Reading a minibinder interface on a Knr4/Smi1-like protein

A lone tryptophan sits among the glycine-rich strands and loops of the site studied here, on a Knr4/Smi1-like domain-containing protein from Actinoplanes. Its partner is a helical minibinder of 85 residues. All the structures and binding effects that follow are computed, not measured.

Target sequence: MTVDEAWVRRWRDAMVGLAERVPVGFQDHFGYPPDEHEIGDAATGRELAGLVGVPESLLVFHRVVGEVRLPDVHVGYWIHRPSLEGDFPHALSDGRRIVVFGSDGGGGMFALPRDADGPVLLLNGGAVVGGVHDADRIEFFAADLPAFLTFLRERTEENLRR

Starting binder: SKRERNKRVVEYLIEELAKAAGKYEYHKPVIEDYLLFKARRELGLSKEVREELKEKLEKLPLDKITVDEAGEIYERVVERVAEED

In silico complex, binder last:
């Protein structure tokens, strides 16, 4: 089942409004300056061309949103803009092929299987050699990309209730 | 001053990261996000110093190291600056 572009647009519009509010009063509350929060414009055609062999949900997402930068929401969350140089092939040590699409502030990596619309995995620690991840910990993070995006919205809403 | 100390941290961090050689890492932004988040939160970087760090990190081949290696370099650099003072 493909992710609905209309749903992604609604998520984007909600998140733009939320992300703009995170820096307001941040330094007074936490004692250090906030970083920039951004829900980026759609990926360019060149950027999208670099996403070969990835889940349709990730392609649909990037047709609407190029990147997500939420450095001060909880532990910090990013969805990275696709590379103009193309995607480097990645795999888990057991041979499962993945695409890493984002990160958290602890150096964790968010990944999707290349041949399925989920789950979203969180990879922590260990080594990456030649694109092969031998992570110390691999966690089921969310059922799919829409669930991950919903998590980001909810976490951002929680941040604003500070 | 705190600003001068933080600028030395940035200078030494870039210098040491530039020397690092290692394993392929697929995704340079992961290392960038990690270091920028860590330094800003722990050192209280001003916007000016944070942007300087960001610009300098973008020029490094950070796809060659791991998060653990980057963290170890960061800790050594912070300790080095503290000892100089």
């Amino acid at each position: 089942m493909t992710v609905d572009e209309a749903w992604v647009r609604r998520w984007r519009d909600a998140m733009v409004g939320l992300a703009e509010r995170v820096p307001v009063g941040f330094q007074d509350h936490f004692g250090y300056p906030p970083d920039e929060h951004e829900i980026g414009d759609a990926a360019t055609g060149r950027e999208l061309a670099g996403l070969v062999g990835v889940p349709e949900s990730l392609l649909v997402f990037h047709r609407v949103v190029g990147e997500v930068r939420l450095p001060d929401v909880h532990v910090g969350y990013w969805i990275h803009r696709p590379s103009l140089e193309g995607d480097f092939p990645h795999a888990l040590s057991d041979g499962r092929r993945i695409v890493v699409f984002g990160s958290d502030g602890g150096g964790g990596m968010f990944a999707l299987p290349r041949d399925a619309d989920g789950p979203v995995l969180l990879l922590n620690g260990g080594a990456v050699v030649g694109g092969v991840h031998d992570a110390d910990r691999i966690e089921f993070f969310a059922a799919d990309l829409p669930a991950f995006l919903t998590f980001l919205r909810e976490r951002t809403e929680e941040n604003l209730r500070r | 001053s705190k600003r001068e100390r933080n600028k030395r941290v940035v200078e030494y961090l870039i210098e040491e990261l530039a020397k690092a050689a290692g394993k392929y890492e697929y995704h340079k932004p992961v290392i960038e996000d990690y270091l920028l988040f860590k330094a800003r939160r722990e050192l209280g970087l001003s916007k000016e110093v944070r942007e300087e760090l960001k610009e300098k990190l973008e020029k490094l081949p950070l796809d060659k190291i791991t998060v653990d290696e980057a963290g170890e370099i960061y800790e050594r650099v912070v300790e080095r600056v503290a000892e100089e003072d």

Each candidate is made from the current lead and compared with it, beginning with the starting binder. Residues belong to the binder unless identified as the target's.

Problem: Describe the change in predicted affinity resulting from E to I at position 25.

Solution: Predicted affinity holds about steady, and the lead stays. E25, in a loop, only grazes target V128, and isoleucine finds no lasting contact, so little is lost or gained.

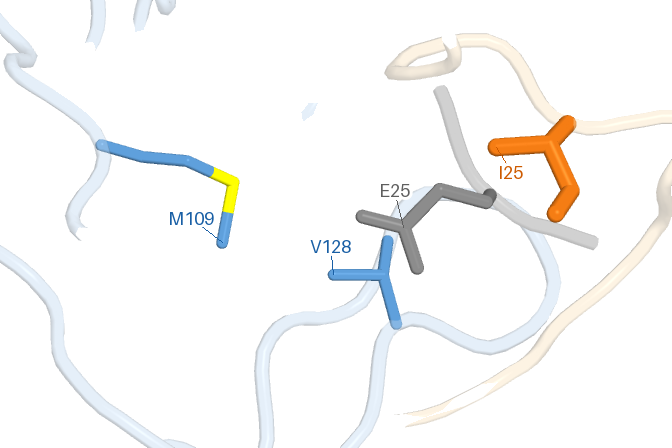
E to I at position 25 near target M109 and V128, with the old side chain gray, the new one orange and target residues blue. Dashes in these pictures mark polar contacts in a single prediction; a bond that most other predictions lack is treated as absent in the text.

Problem: Would you expect T to F at position 66 to help this binder engage the target?

Solution: No, it is expected to hinder engagement and is dropped. Loop residue T66 lightly touches target G126 and A127. The candidate cannot be placed reliably, perhaps because the ring lacks room.

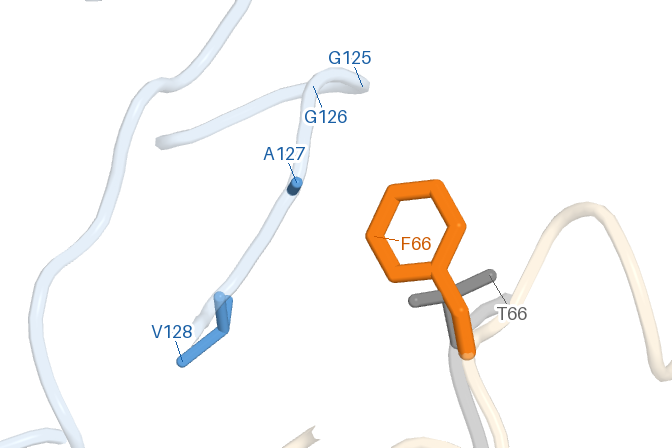
T to F at position 66 beside target G126 and A127.

Problem: How would K to L at position 23 change the binder's engagement with the target?

Solution: It weakens predicted engagement, so K23 stays. This loop lysine has no stable target contact, and the candidate's placement is uncertain, leaving the loss unexplained.

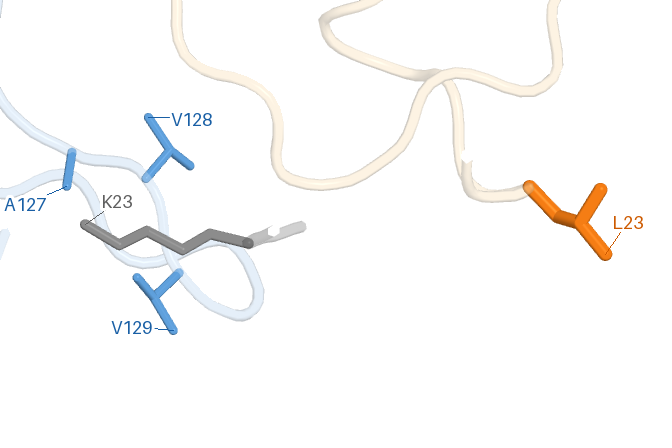
K to L at position 23, overlaid on the lead near target A127, V128 and V129.

Problem: What happens to predicted affinity with L to Y at position 45 and V to N at position 67?

Solution: Predicted affinity falls sharply, and neither mutation is kept. Loop residue L45 brushes target P33, while V67 in helix 4 rests on target G107. No dependable binding arrangement emerges. Losing valine's nonpolar contact may matter, but either mutation could be responsible.

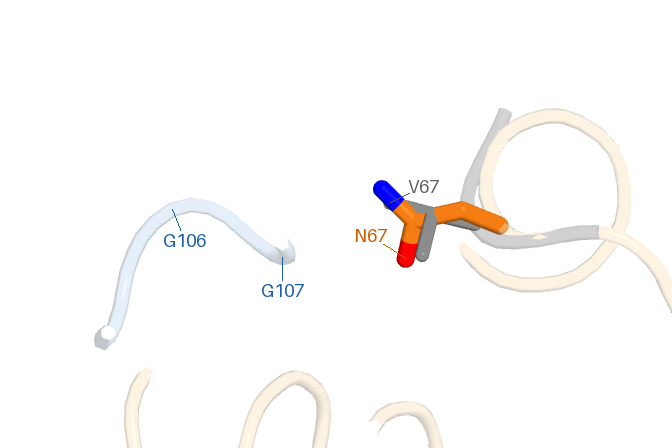
V to N at position 67 beside target G106 and G107.

Problem: Would you expect R to W at position 40, with K to M at position 54, to help engagement?

Solution: No, the pair is predicted to hinder it greatly and is discarded. R40 in helix 2 forms salt bridges with target D35 and D72 and a hydrogen bond to the backbone of target P33. Tryptophan cannot supply that charge, which may outweigh any relief from removing K54, in helix 3, from beside the positive target R69. The new contacts are too uncertain to read.

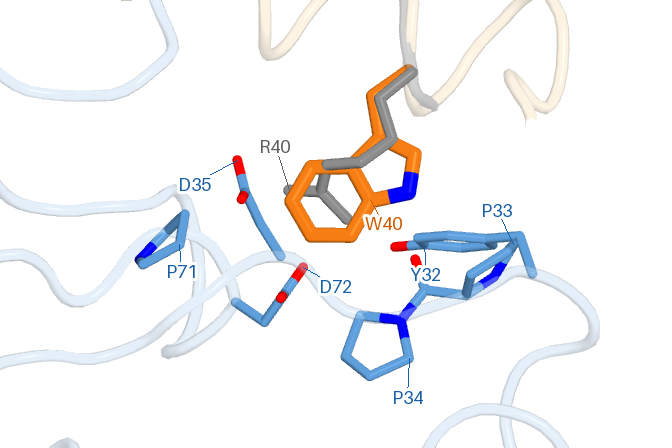
R to W at position 40, overlaid on the lead near target P33, D35 and D72.

Problem: How would E to V at position 25 and Y to S at position 34 change engagement?

Solution: They greatly weaken modelled engagement, and the lead stands. Y34 in helix 2 lies against target G106 and G107, whose exposed backbone suits a flat ring. The candidate has no reliable placement. Since position 25 tolerates isoleucine, the lost ring is the likelier cause, though it is not tested alone.

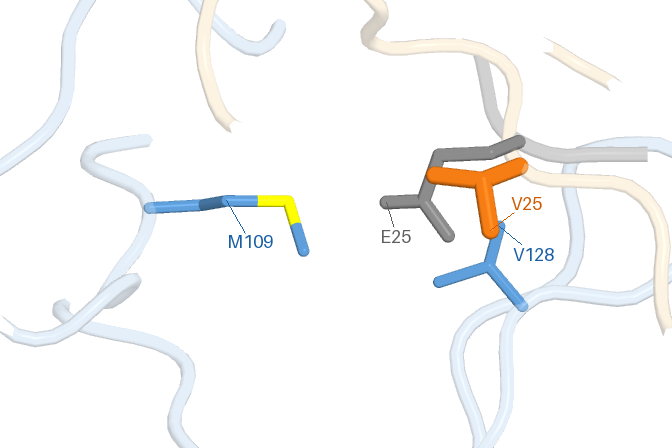
E to V at position 25 near target M109 and V128.

Problem: Describe the change in predicted affinity resulting from P to I at position 29.

Solution: Predicted affinity rises sharply, and this candidate becomes the current lead. Both side chains, early in helix 2, rest on target H80. Y26 gains contact with target H133, while H27 and D33 lose hydrogen bonds to target H80, and D33 also loses its bond to target S103. Replacing rigid proline may let the helix and preceding loop settle better, although the contacts alone do not explain so large a gain.

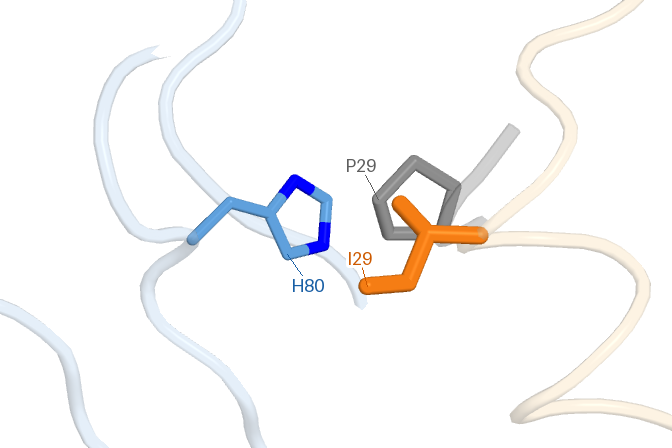
P to I at position 29 beside target H80.

Problem: Would you expect F to E at position 37 and R to W at position 40 to help engagement?

Solution: No, they are expected to hinder it severely, and both are dropped. F37 in helix 2 covers target V75, W78 and G105, a largely nonpolar patch unlikely to welcome glutamate. The charge behind R40's salt bridges goes too, and no trustworthy arrangement is found.

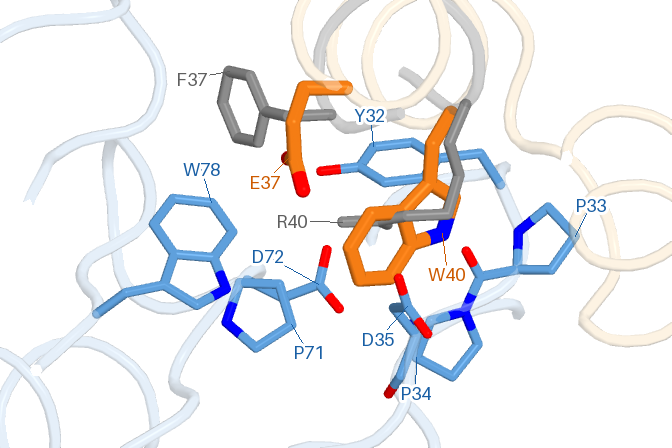
F to E at position 37 and R to W at position 40, overlaid on the lead near target D35, D72 and W78.

Problem: How would Y to R at position 24 and R to E at position 40 change engagement?

Solution: They weaken predicted engagement greatly and are not kept. In the current lead, loop residue Y24 lies on target A127 and V129. The candidate's placement is unresolved, but it plausibly sacrifices that nonpolar contact while setting a negative charge against target D35 and D72.

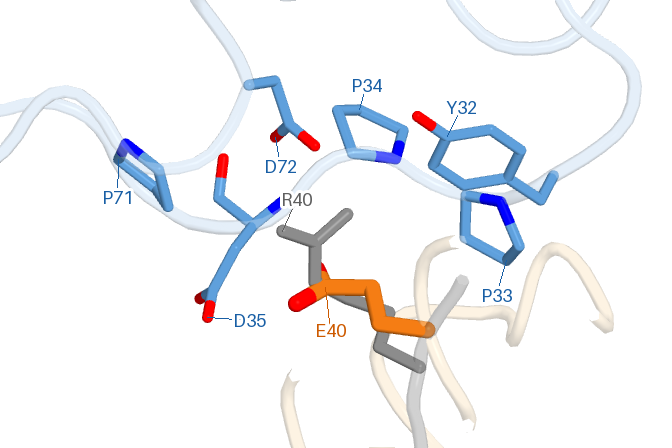
R to E at position 40, overlaid on the lead near target D35 and D72.

Problem: Describe how predicted affinity responds to E to V at position 25 and F to M at position 37.

Solution: Predicted affinity falls steeply, so the lead remains. E25 by now touches target F88 and V128 and shares a backbone hydrogen bond with the latter, whereas valine holds no steady contact. Methionine keeps target G105 but loses target V75 and W78. Either loss could matter, and the earlier tolerance at position 25 need not carry over to this lead.

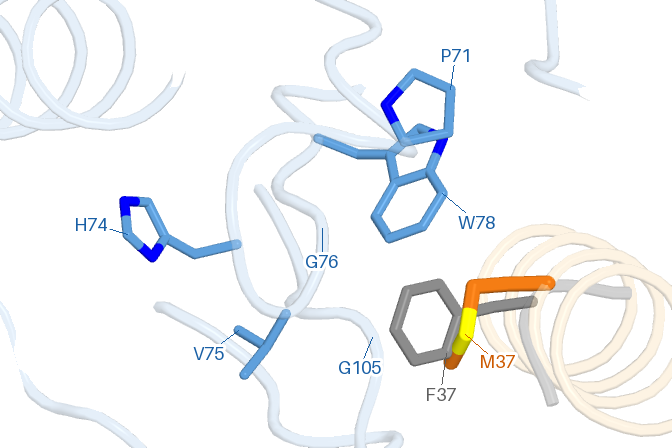
F to M at position 37 among target V75, W78 and G105.

Problem: Would you expect V to F at position 30 and R to F at position 41 to help engagement?

Solution: No, a large loss is predicted, and the pair is set aside. In helix 2, V30 fits against target S103, G107 and M109, while R41 hydrogen-bonds to target Y32 and the backbone of target H74. Phenylalanine may crowd the first site and cannot make those bonds at the second. The candidate gives no reliable structure to check this against.

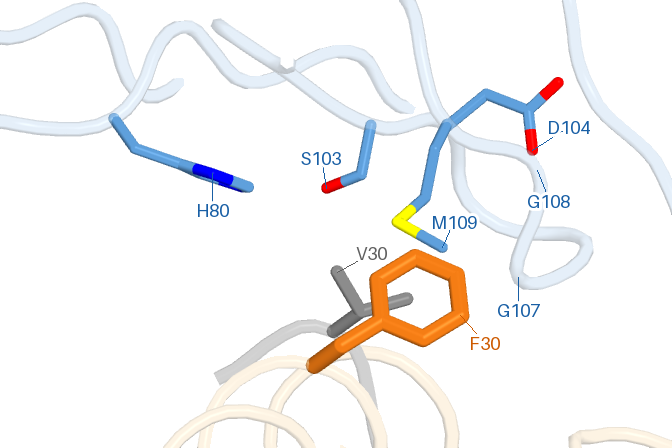
V to F at position 30, overlaid on the lead near target S103, G107 and M109.

Problem: How would Y to F at position 34 and L to I at position 36 change engagement?

Solution: They greatly strengthen predicted engagement, giving a new lead. F34 keeps a ring on target G106, and I36 grazes target D35 where leucine has no steady contact. Elsewhere, H27 reaches target D87 and V30 reaches target F88, though F37 leaves target W78 and R40 loses its salt bridge to target D35. Shedding the hydroxyl may make the ring easier to bury, but neither mutation is isolated.

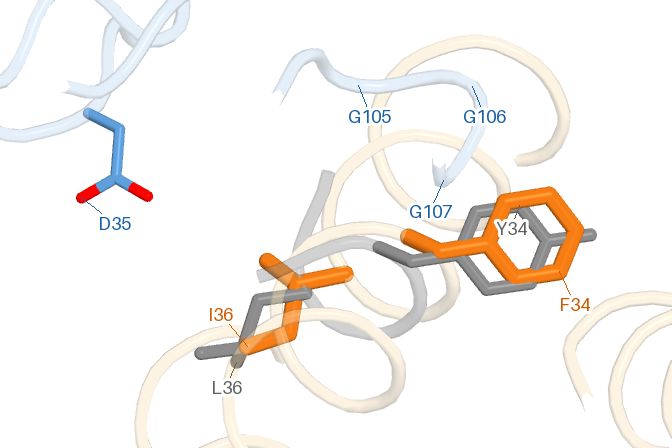
Y to F at position 34 and L to I at position 36, with target D35, G106 and G107.

Problem: Describe the change in predicted affinity from I to R at position 29, D to E at position 33 and R to I at position 50.

Solution: Predicted affinity falls, and the lead is unchanged. R29 rests on target H80, which I29 now only brushes, and E33 keeps target W78 while adding hydrogen bonds to target H80 and S103. In helix 3, however, I50 gives up arginine's salt bridge to target D35 and its bond to the backbone of target P34. Added hydrogen bonds do not guarantee a gain, and the blame cannot be assigned.

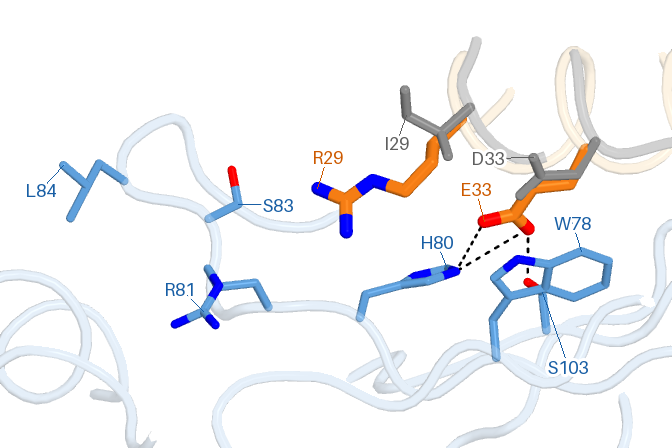
I to R at position 29 and D to E at position 33 near target W78, H80 and S103.

Problem: Would you expect H to P at position 27, D to N at position 33 and R to L at position 50 to help engagement?

Solution: Yes, they are predicted to help, and all three enter the current lead. Loop position 27 trades target D87 for target M109 while keeping target F88, a nonpolar setting that may suit proline. N33 stays on target W78 without aspartate's charge. L50 merely grazes target D35, so R50's salt bridge is dispensable in this combination. The separate contributions are unknown.

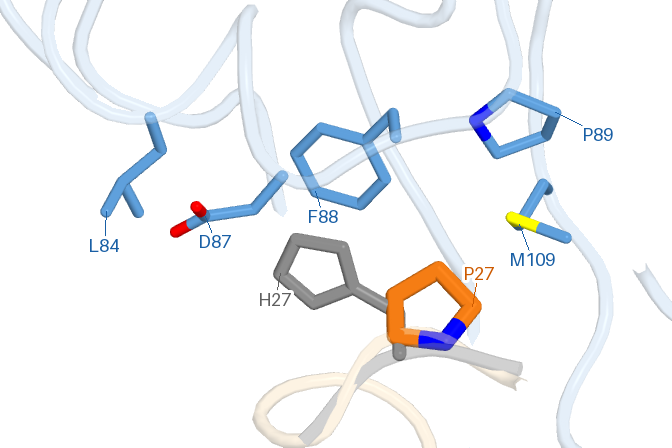
H to P at position 27 near target D87, F88 and M109.

Problem: How would K to Q at position 54 change engagement?

Solution: It weakens predicted engagement sharply, so lysine stays. K54 now forms a salt bridge with target D35, which neutral glutamine hardly touches. With R50 gone, lysine is probably that aspartate's main charge partner.

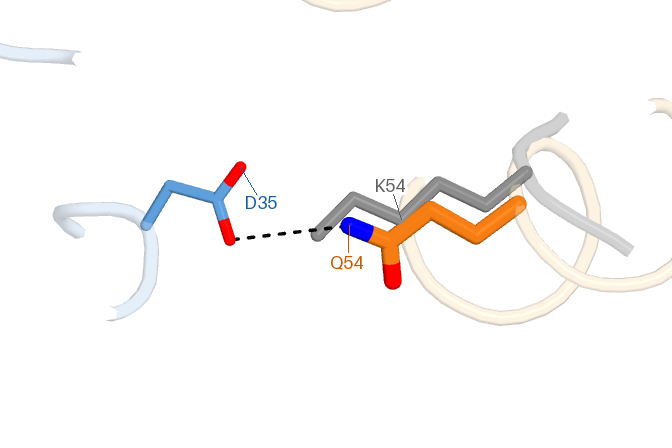
K to Q at position 54 beside target D35.

Problem: Describe the change in predicted affinity from Y to H at position 26 and F to N at position 34.

Solution: Predicted affinity falls, and neither is kept. Loop residue Y26 lies on target M109 and H133 and hydrogen-bonds to the backbone of target G107, whereas histidine turns to target V128. N34 bonds to the backbone of target G105 and retains target G107 but loses target G106. The new polar contacts apparently fail to replace the larger rings.

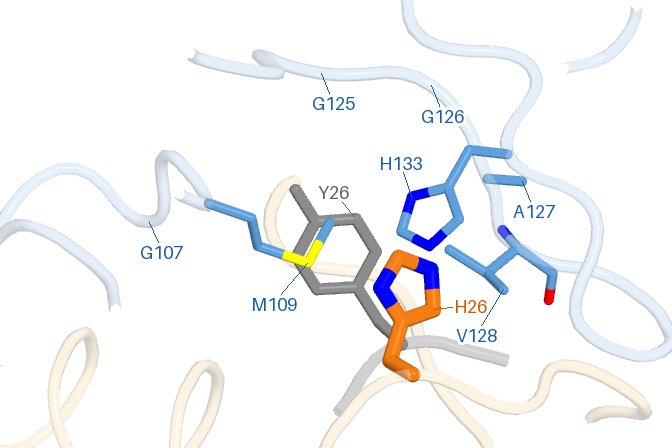
Y to H at position 26 near target G107, M109, V128 and H133.

The best design overall is the current lead, carrying P27, I29, N33, F34, I36 and L50. Its predicted binding is far better than the starting binder's, and its interface is modelled with confidence.

Final binder: SKRERNKRVVEYLIEELAKAAGKYEYPKIVIENFLIFKARRELGLSKEVLEELKEKLEKLPLDKITVDEAGEIYERVVERVAEED

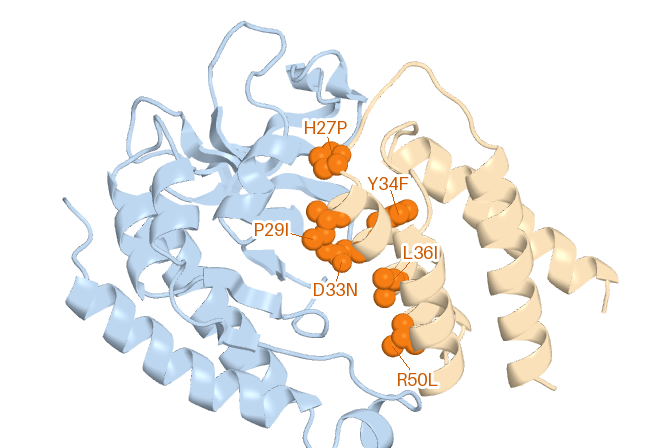
The final complex, with the target pale blue, the binder pale orange and side chains that differ from the start as orange spheres.

Against this target, the predictions favor a largely nonpolar face on helix 2: I29 on target H80 and F88, compact V30 on target G107 and M109, F34 over target G106 and G107, and F37 on target V75 and G105. Neutral N33 meets target W78. In the preceding loop, they favor aromatic Y24 on target A127 and V129, with Y26 and P27 around target M109 and the backbone of E25 paired with target V128.

At the acidic loops, the predictions favor positive side chains, with R40 at target D72, K54 at target D35 and R41 bonding to the backbone of target H74. They disfavor proline at position 29, bulk at position 66, leucine at position 23 and loss of the charge at position 54. On evidence from combined mutations only, they also argue against enlarging V30, removing R40 or R41, or exchanging the interface rings for smaller or charged side chains.